A binder for this site on pyridoxamine 5'-phosphate oxidase from Actinomycetes faces a chemically mixed surface. Charged side chains lie close to aromatic rings and exposed loop backbone, and covering a polar group means compensating for the water it loses.

Target sequence: MTVALPDVARKLIDNPTYAVLTTINEDGSPQSTVIWVKRDGDDVLFSTTRGRVKTRNMEREPRVSICGYDPAQPYSYFTVQGTVALSDDPDDLISELSFKYANEPWTADAPGTVRVVCRLTPTHVITR

Starting minibinder, 92 residues: MEIKVFADGVEIYSGVAEVDDPMIALLGRLIRESKSAKELREKLLEYLDEDNEENRNIIEAALKAYRYWRAGYNVTIYFGNLQIILEKKKSN

A model of the two together, with the target as the first chain:
Amino acid sequence: MTVALPDVARKLIDNPTYAVLTTINEDGSPQSTVIWVKRDGDDVLFSTTRGRVKTRNMEREPRVSICGYDPAQPYSYFTVQGTVALSDDPDDLISELSFKYANEPWTADAPGTVRVVCRLTPTHVITR
Amino acid sequence: MEIKVFADGVEIYSGVAEVDDPMIALLGRLIRESKSAKELREKLLEYLDEDNEENRNIIEAALKAYRYWRAGYNVTIYFGNLQIILEKKKSN
Repeated sequence: MTVALPDVARKLIDNPTYAVLTTINEDGSPQSTVIWVKRDGDDVLFSTTRGRVKTRNMEREPRVSICGYDPAQPYSYFTVQGTVALSDDPDDLISELSFKYANEPWTADAPGTVRVVCRLTPTHVITR
Repeated sequence: MEIKVFADGVEIYSGVAEVDDPMIALLGRLIRESKSAKELREKLLEYLDEDNEENRNIIEAALKAYRYWRAGYNVTIYFGNLQIILEKKKSN
């Protein structure tokens, strides 16, 4: 059962708002990392590489949470819970995110890096 | 994940830390913008808590990379699948 993103979440995600991704480790404990995000309709997109702990966590347990807020208005925030699907990256999502957040091209992938697109389909959304 | 720093192809540092995409972007910017190793260290400490071993490794790697780069070397920092490339500056 999927849900729509409320306007607060849409606005925050459409701006260069830093977000925290929480994935589930093998032992059930949470692992949180800072990510860059964008929106595709009601889905939330972010980039990772194969081999990272968060990537292995999502391959095993696709239920995740993403939380972000406006540092200038910290009571304005979103929390999106749902399931993530990993897919190939034909459009170079990391470069798009790099321009959105840092206004520069992405040059930080070492040779042999495999990029994947993470698509979070929301099942529960909290906004303020 | 392994940290490695190379200066003109020679490994000058090895360590361990997990670093993600936003952190790599920040580190690259701080290294390139800082005017001295002291300034770089001060800026890194605004973001990285020294009571954390991985953060100490990141700080040490960045500072060693900066010092070699300012001394005229081509420097590459690897954090697993991620990299920061610092091409040597031309001298007059």

All structures and binding outcomes here are computational estimates, and none has been measured.

In the starting model, the binder's first helix meets the target through D21, P22, I24 and A25, while binder Y78, N81 and Q83 lie along the target loop spanning A108 to T113. Each step makes one or more swaps in the parent, the best design up to that point.

## Step 1: E18D+D21G

Binder loop residue E18 has no lasting target contact, whereas D21 forms salt bridges with target R52 and R115 and rests against I94 and W106. The binder bearing E18D+D21G is predicted to underperform the parent by a wide margin. No reliable bound arrangement emerges. Loss of the carboxylate at 21 is the likelier cause, although this step does not separate the swaps.

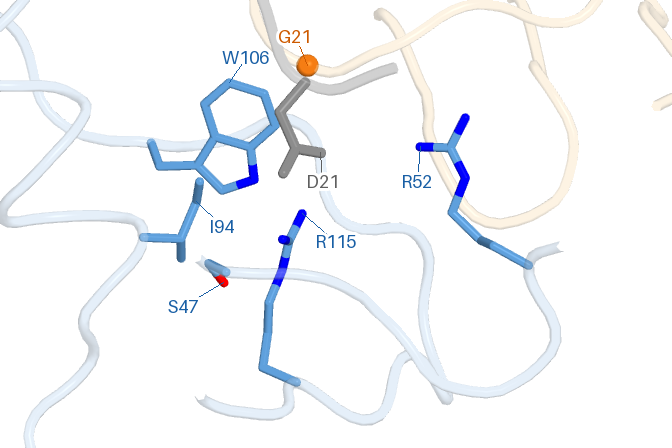
D21G, with the old side chain in gray, the new in orange, and target residues including R52, I94, W106 and R115 in blue. Dashes in these pictures mark polar contacts in a single prediction; the text goes by what most predictions agree on, which may be fewer bonds.

## Step 2: Y78H

Y78, on the binder's third strand, lies against target A110. Carrying Y78H, the design is predicted to be a weaker binder than the parent. H78 keeps no steady contact, and binder Q83 loses its hydrogen bond to the target D109 backbone, although binder L82 now meets D109. The smaller, more polar ring probably covers this loop less well.

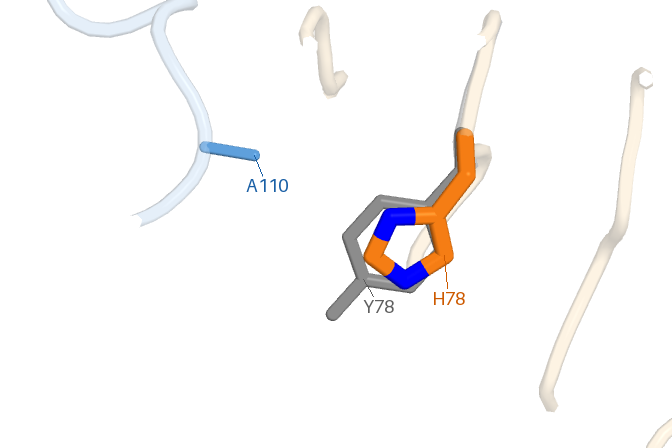
Y78H beside target A110.

## Step 3: D21V+R29D

Both swaps fall in the first helix, where D21 pairs with the target arginines and R29 only grazes target A102 and E104. What D21V+R29D produces in the model is far weaker binding. The binder cannot be placed with confidence. Valine has no charge to offer the arginines, a plausible cause, though R29D may contribute.

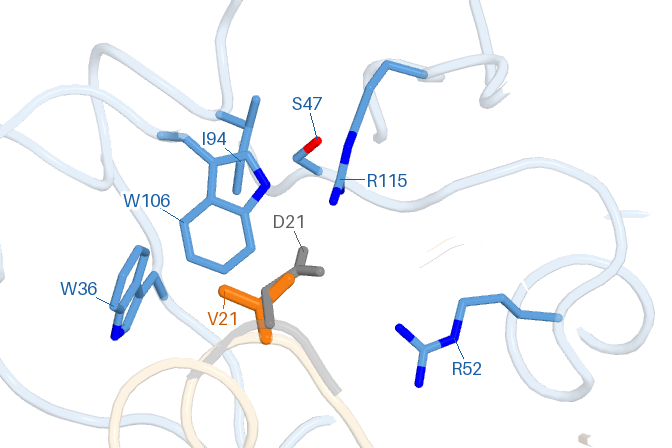
D21V among target W36, R52, I94, W106 and R115.

## Step 4: L82M

L82, on the binder's fourth strand, is in marginal contact with target R52, W106, A108, D109, A110 and R115. Grafting L82M onto the parent is expected to loosen its grip on the target. M82 settles against target R52, so the contacts do not explain the loss. Branched leucine may support the local fold better.

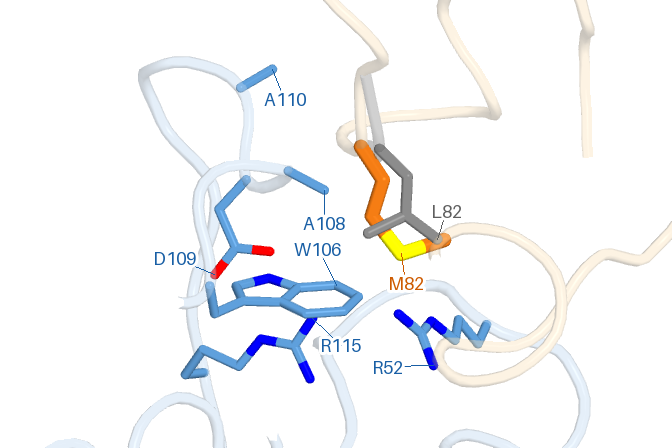
L82M near target R52, W106, A108 to A110 and R115.

## Step 5: D51N+L82N

Binder D51 occupies a loop with no regular target contact, and L82 borders the interface. The predicted consequence of D51N+L82N is greatly weakened binding. The model yields no dependable complex. A polar amide may be a poor substitute for hydrophobic leucine, but the effect of D51N is not isolated.

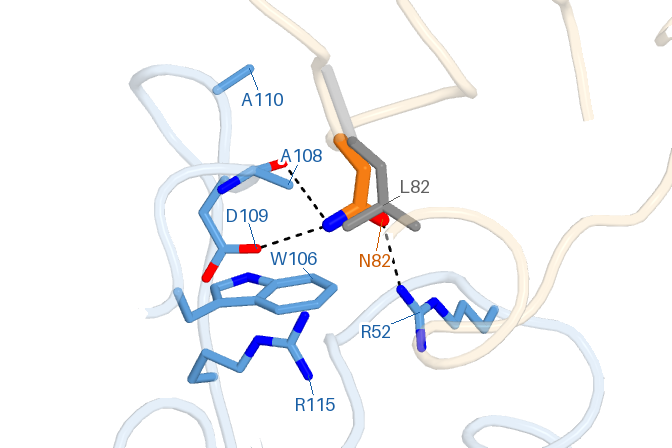
L82N with target R52, W106, A108 to A110 and R115.

## Step 6: I24W

I24, in the binder's first helix, sits against target W106 and A108. The prediction flags I24W for a possible affinity loss. W24 keeps both partners and adds target T107, while binder L82 gains contact with A108. The added contact leaves the decline unexplained, though the bulky indole may fit less comfortably than isoleucine.

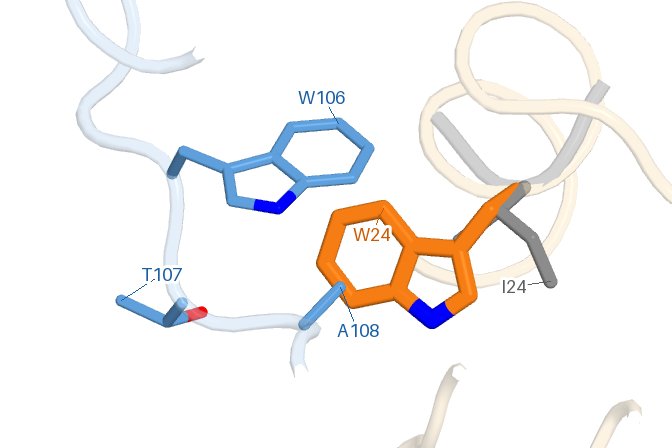
I24W beside target W106, T107 and A108.

## Step 7: D21F

This swap replaces the binder aspartate that bridges target R52 and R115 and touches I94 and W106. The binder bearing D21F falls far short of the parent in the prediction. It has no credible docked position. The hydrophobic neighbors apparently cannot compensate for putting a large, uncharged ring beside the arginines.

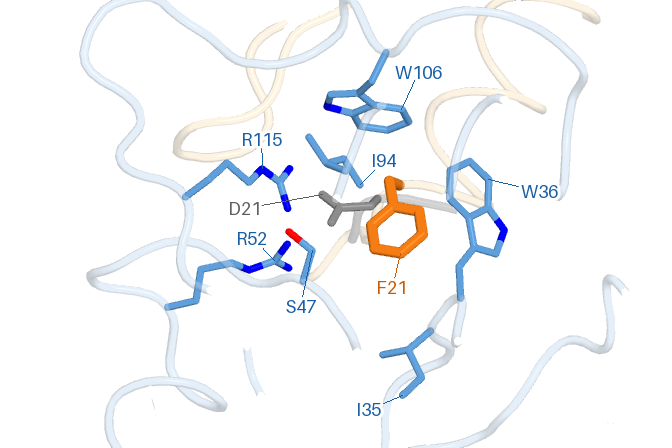
D21F among target W36, R52, I94, W106 and R115.

## Step 8: D20M+L82K

Binder D20, just before the first helix, lightly brushes target T33, V34, R52 and K54, and binder L82 skirts R52 and R115. Carrying D20M+L82K, the design is expected to bind much more weakly than the parent. Its placement becomes uncertain. Removing an acid and adding a base both make the binder more positive near a basic patch, so either swap could be responsible.

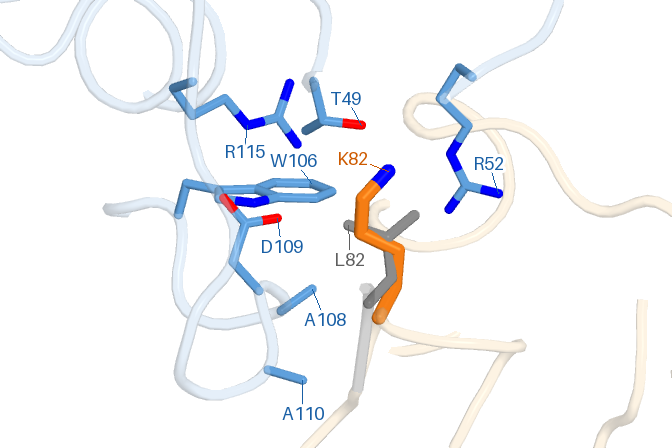
L82K near target T49, R52, W106 and R115.

## Step 9: D20S

Here binder D20, at the fringe of target T33, V34, R52 and K54, changes alone. What D20S produces is weaker predicted binding. S20 retains only glancing contact with V34 and K54. Aspartate may help by attracting the nearby basic residues even without a close ion pair.

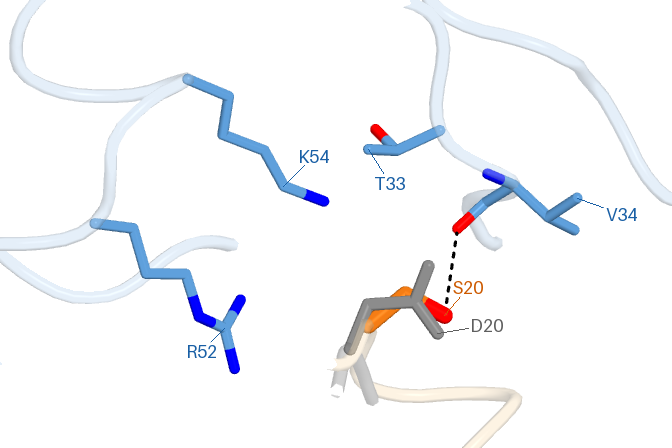
D20S with target T33, V34, R52 and K54.

## Step 10: R29A+N81M

Binder R29 scarcely reaches target A102 and E104. Binder loop residue N81 hydrogen-bonds to the target R50 backbone, leans on T113, and uses its own backbone to bond with A110 and T113. Grafting R29A+N81M onto the parent loosens its modelled grip. A29 has no steady contact, and M81 keeps only the bonds made by its backbone. This polar niche may suit methionine poorly, although R29A could share the blame.

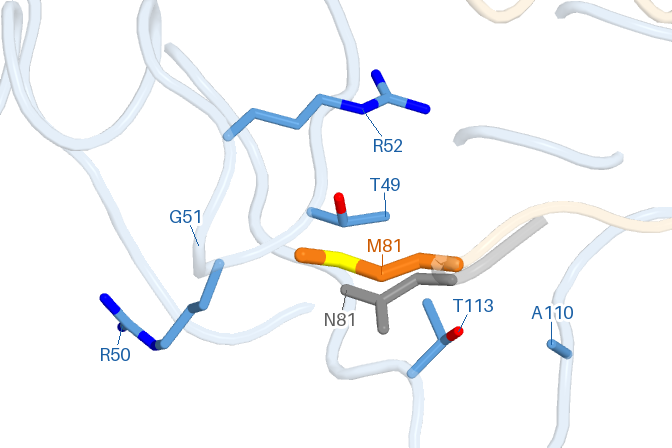
N81M among target T49, R50, R52, A110 and T113.

## Step 11: D21G

This swap removes the binder side chain that pairs with target R52 and R115, leaving binder E18 intact. The computed consequence of D21G is severely weakened binding. Again no trustworthy complex forms. D21G is therefore enough to account for step 1, probably through the lost charge, with glycine's flexibility perhaps also unsettling the helix.

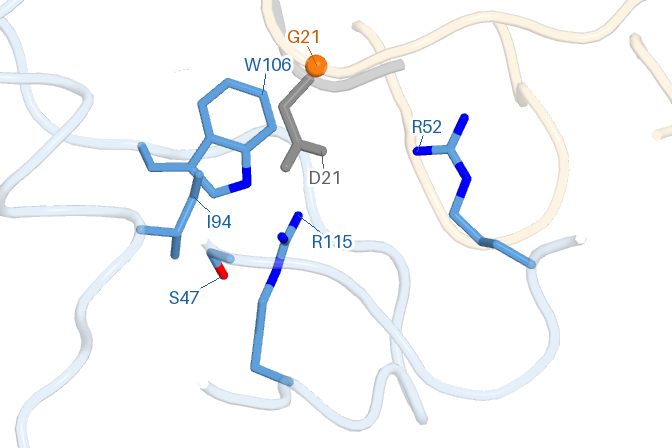
D21G with target S47, R52, I94, W106 and R115.

## Step 12: D21E+N57E

Binder D21 engages target R52, R115, I94 and W106, while N57, in the binder's third helix, has no persistent target contact. The prediction flags D21E+N57E for a possible affinity gain, and this design becomes the parent. E21 preserves the salt bridges and packing and also lies against R115, and binder D20 gains a salt bridge to target R52. E57 stays out of contact. Glutamate plausibly supplies the same charge with better reach, though neither swap is tested alone.

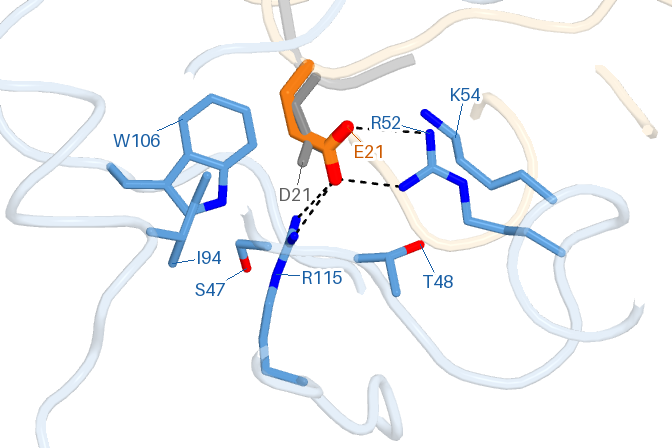
D21E among target R52, K54, I94, W106 and R115.

## Step 13: K64L

K64, in the binder's third helix, does not consistently touch the target. The binder bearing K64L is predicted to perform like the parent, and the swap is not kept. L64 also lacks a partner, which probably explains the indifference. Binder N81 picks up packing against target T49 without evident benefit.

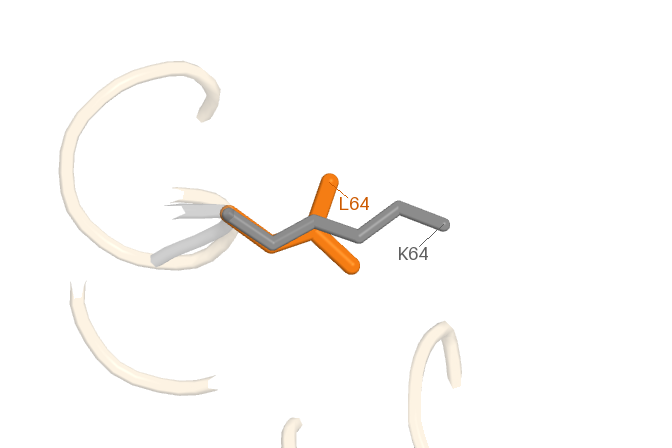
K64L, with no target residue close enough to draw.

## Step 14: P22L

In the parent's first helix, P22 nestles against target Y18, V34, I35 and W36. Carrying P22L, the design is computed to be a weaker binder. L22 touches the same residues, but binder D20 loses its contact with target T33 and its salt bridges to R52 and K54. Proline's rigid ring may set the start of the helix in a way that leucine cannot.

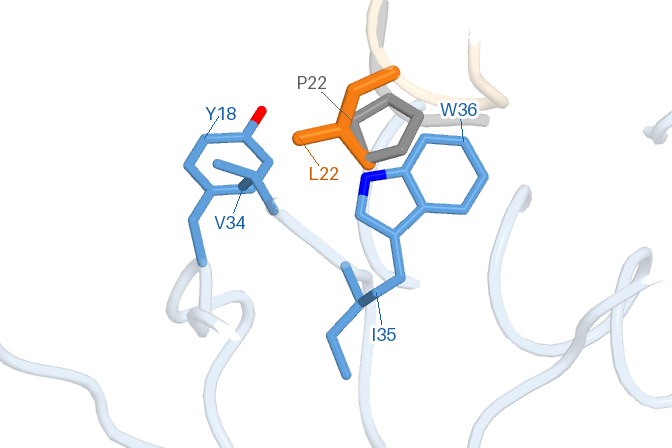
P22L against target Y18, V34, I35 and W36.

## Step 15: N81D+L82R

In the parent, N81 hydrogen-bonds with target T49, R50, A110 and T113, and L82 sits loosely beside target W106, A108 to A110 and R115. What N81D+L82R produces in the model is weaker binding. D81 loses the R50 bond, keeps the others, and shifts its packing from T113 to T49. R82 comes close to target R52, and binder I24 loses contact with target A108. Repulsion between the arginines is a plausible cause.

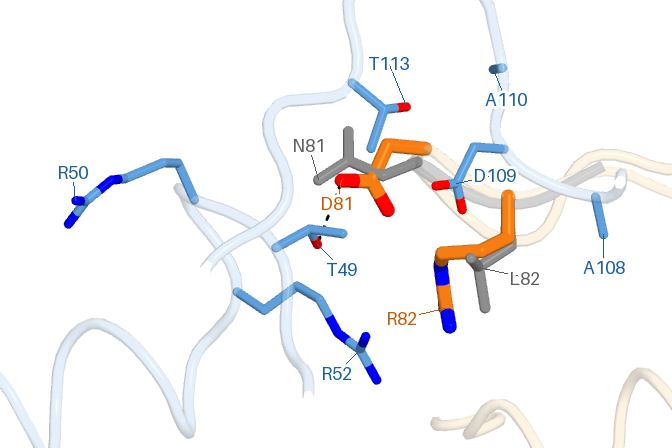
N81D+L82R near target T49, R50, R52, A110 and T113.

## Step 16: N81D

Binder N81, with its bonds to target T49, R50, A110 and T113, now changes while L82 stays. Grafting N81D onto the parent improves its predicted grip, and the swap is carried forward. D81 forms a salt bridge with target R52, presses against T49, and keeps the hydrogen bonds to T49, A110 and T113. The new ion pair appears to outweigh the loss of the R50 bond and of binder D20's contacts with target T33, R52 and K54. The comparison identifies L82R as the harmful swap in step 15.

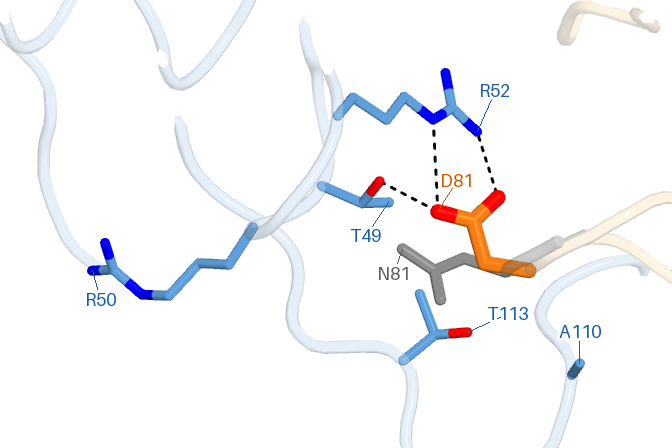
N81D with target T49, R50, R52, A110 and T113.

## Step 17: A25V+R29Y

In the binder's first helix, A25 rests on target W36 and R29 just reaches target A102. The expected consequence of A25V+R29Y is preserved binding, and the parent stays. V25 still meets W36, as binder E21 now does, while Y29 finds no stable partner. Either small hydrophobic residue seems adequate at 25, unless the swaps offset each other.

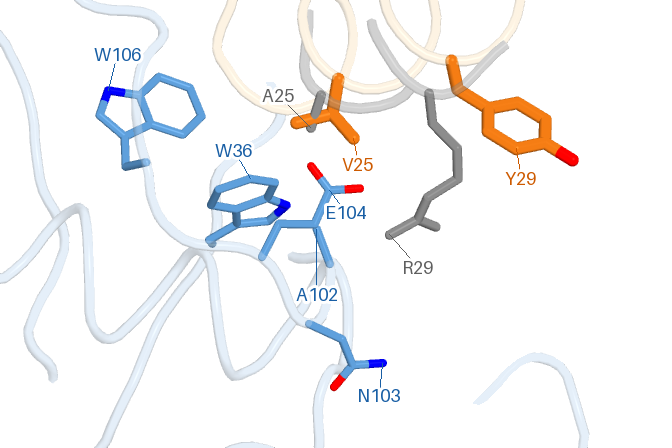
A25V+R29Y near target W36, A102, E104 and W106.

## Step 18: D51G

Binder loop residue D51 has no sustained contact with the target. The prediction flags D51G as possibly neutral for affinity, and it is not adopted. G51 makes no steady contact either. This tolerance suggests, without proving, that L82N drove the loss in step 5.

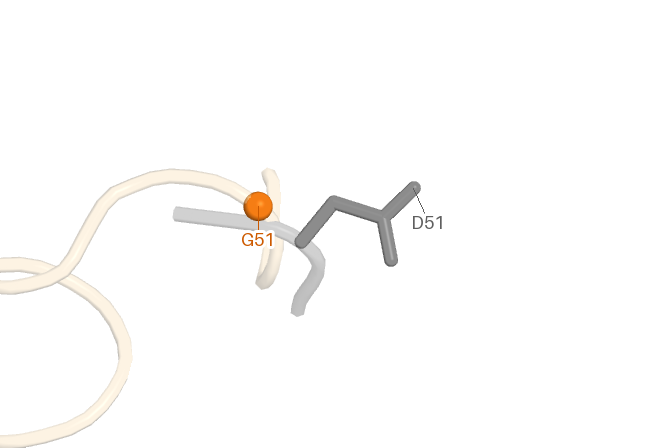
D51G, with no target residue near enough to appear.

## The resulting design

The best design carries D21E+N57E+N81D. It is predicted to bind far better than the start, with a confidently modelled interface.

Final sequence: MEIKVFADGVEIYSGVAEVDEPMIALLGRLIRESKSAKELREKLLEYLDEDNEENREIIEAALKAYRYWRAGYNVTIYFGDLQIILEKKKSN

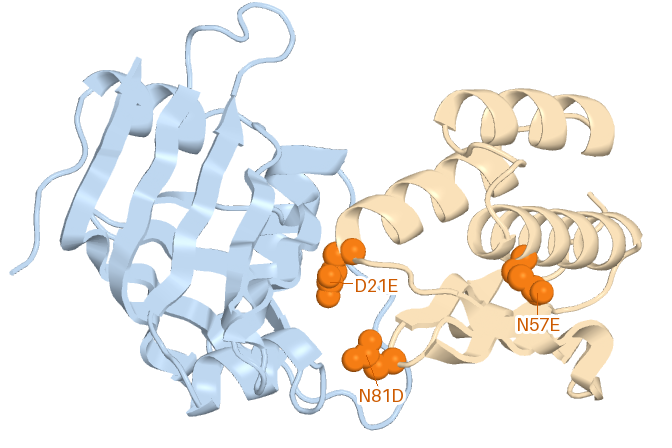
The whole final complex, with the target in pale blue, the binder in pale orange, and side chains that differ from the start as orange spheres.

## What the target favors

Above all, the predictions favor carboxylates facing the target arginines: glutamate at binder 21 for R52 and R115, and aspartate at binder 81 for R52 and neighboring T49. Aspartate is also preferred to serine at binder 20 in the starting design, although its close contacts vary between parents.

Around these charges, the models favor compact nonpolar residues on the first helix: P22 against target Y18 and W36, I24 against W106 and A108, and alanine or perhaps valine at 25 against W36. Along the target loop, binder Y78 covers A110, and binder Q83, which is never varied, hydrogen-bonds to the backbone of A108 and D109. Leucine remains the preferred residue at binder 82 despite its slight contact, whereas positions 51 and 64 each tolerate a swap.

The predictions argue most strongly against removing the acid at binder 21. They also disfavor polar or positive residues at 82, and even methionine there, along with leucine at 22, tryptophan at 24 and histidine at 78. At this site, matching charge appears to count for more than adding contact with a larger side chain.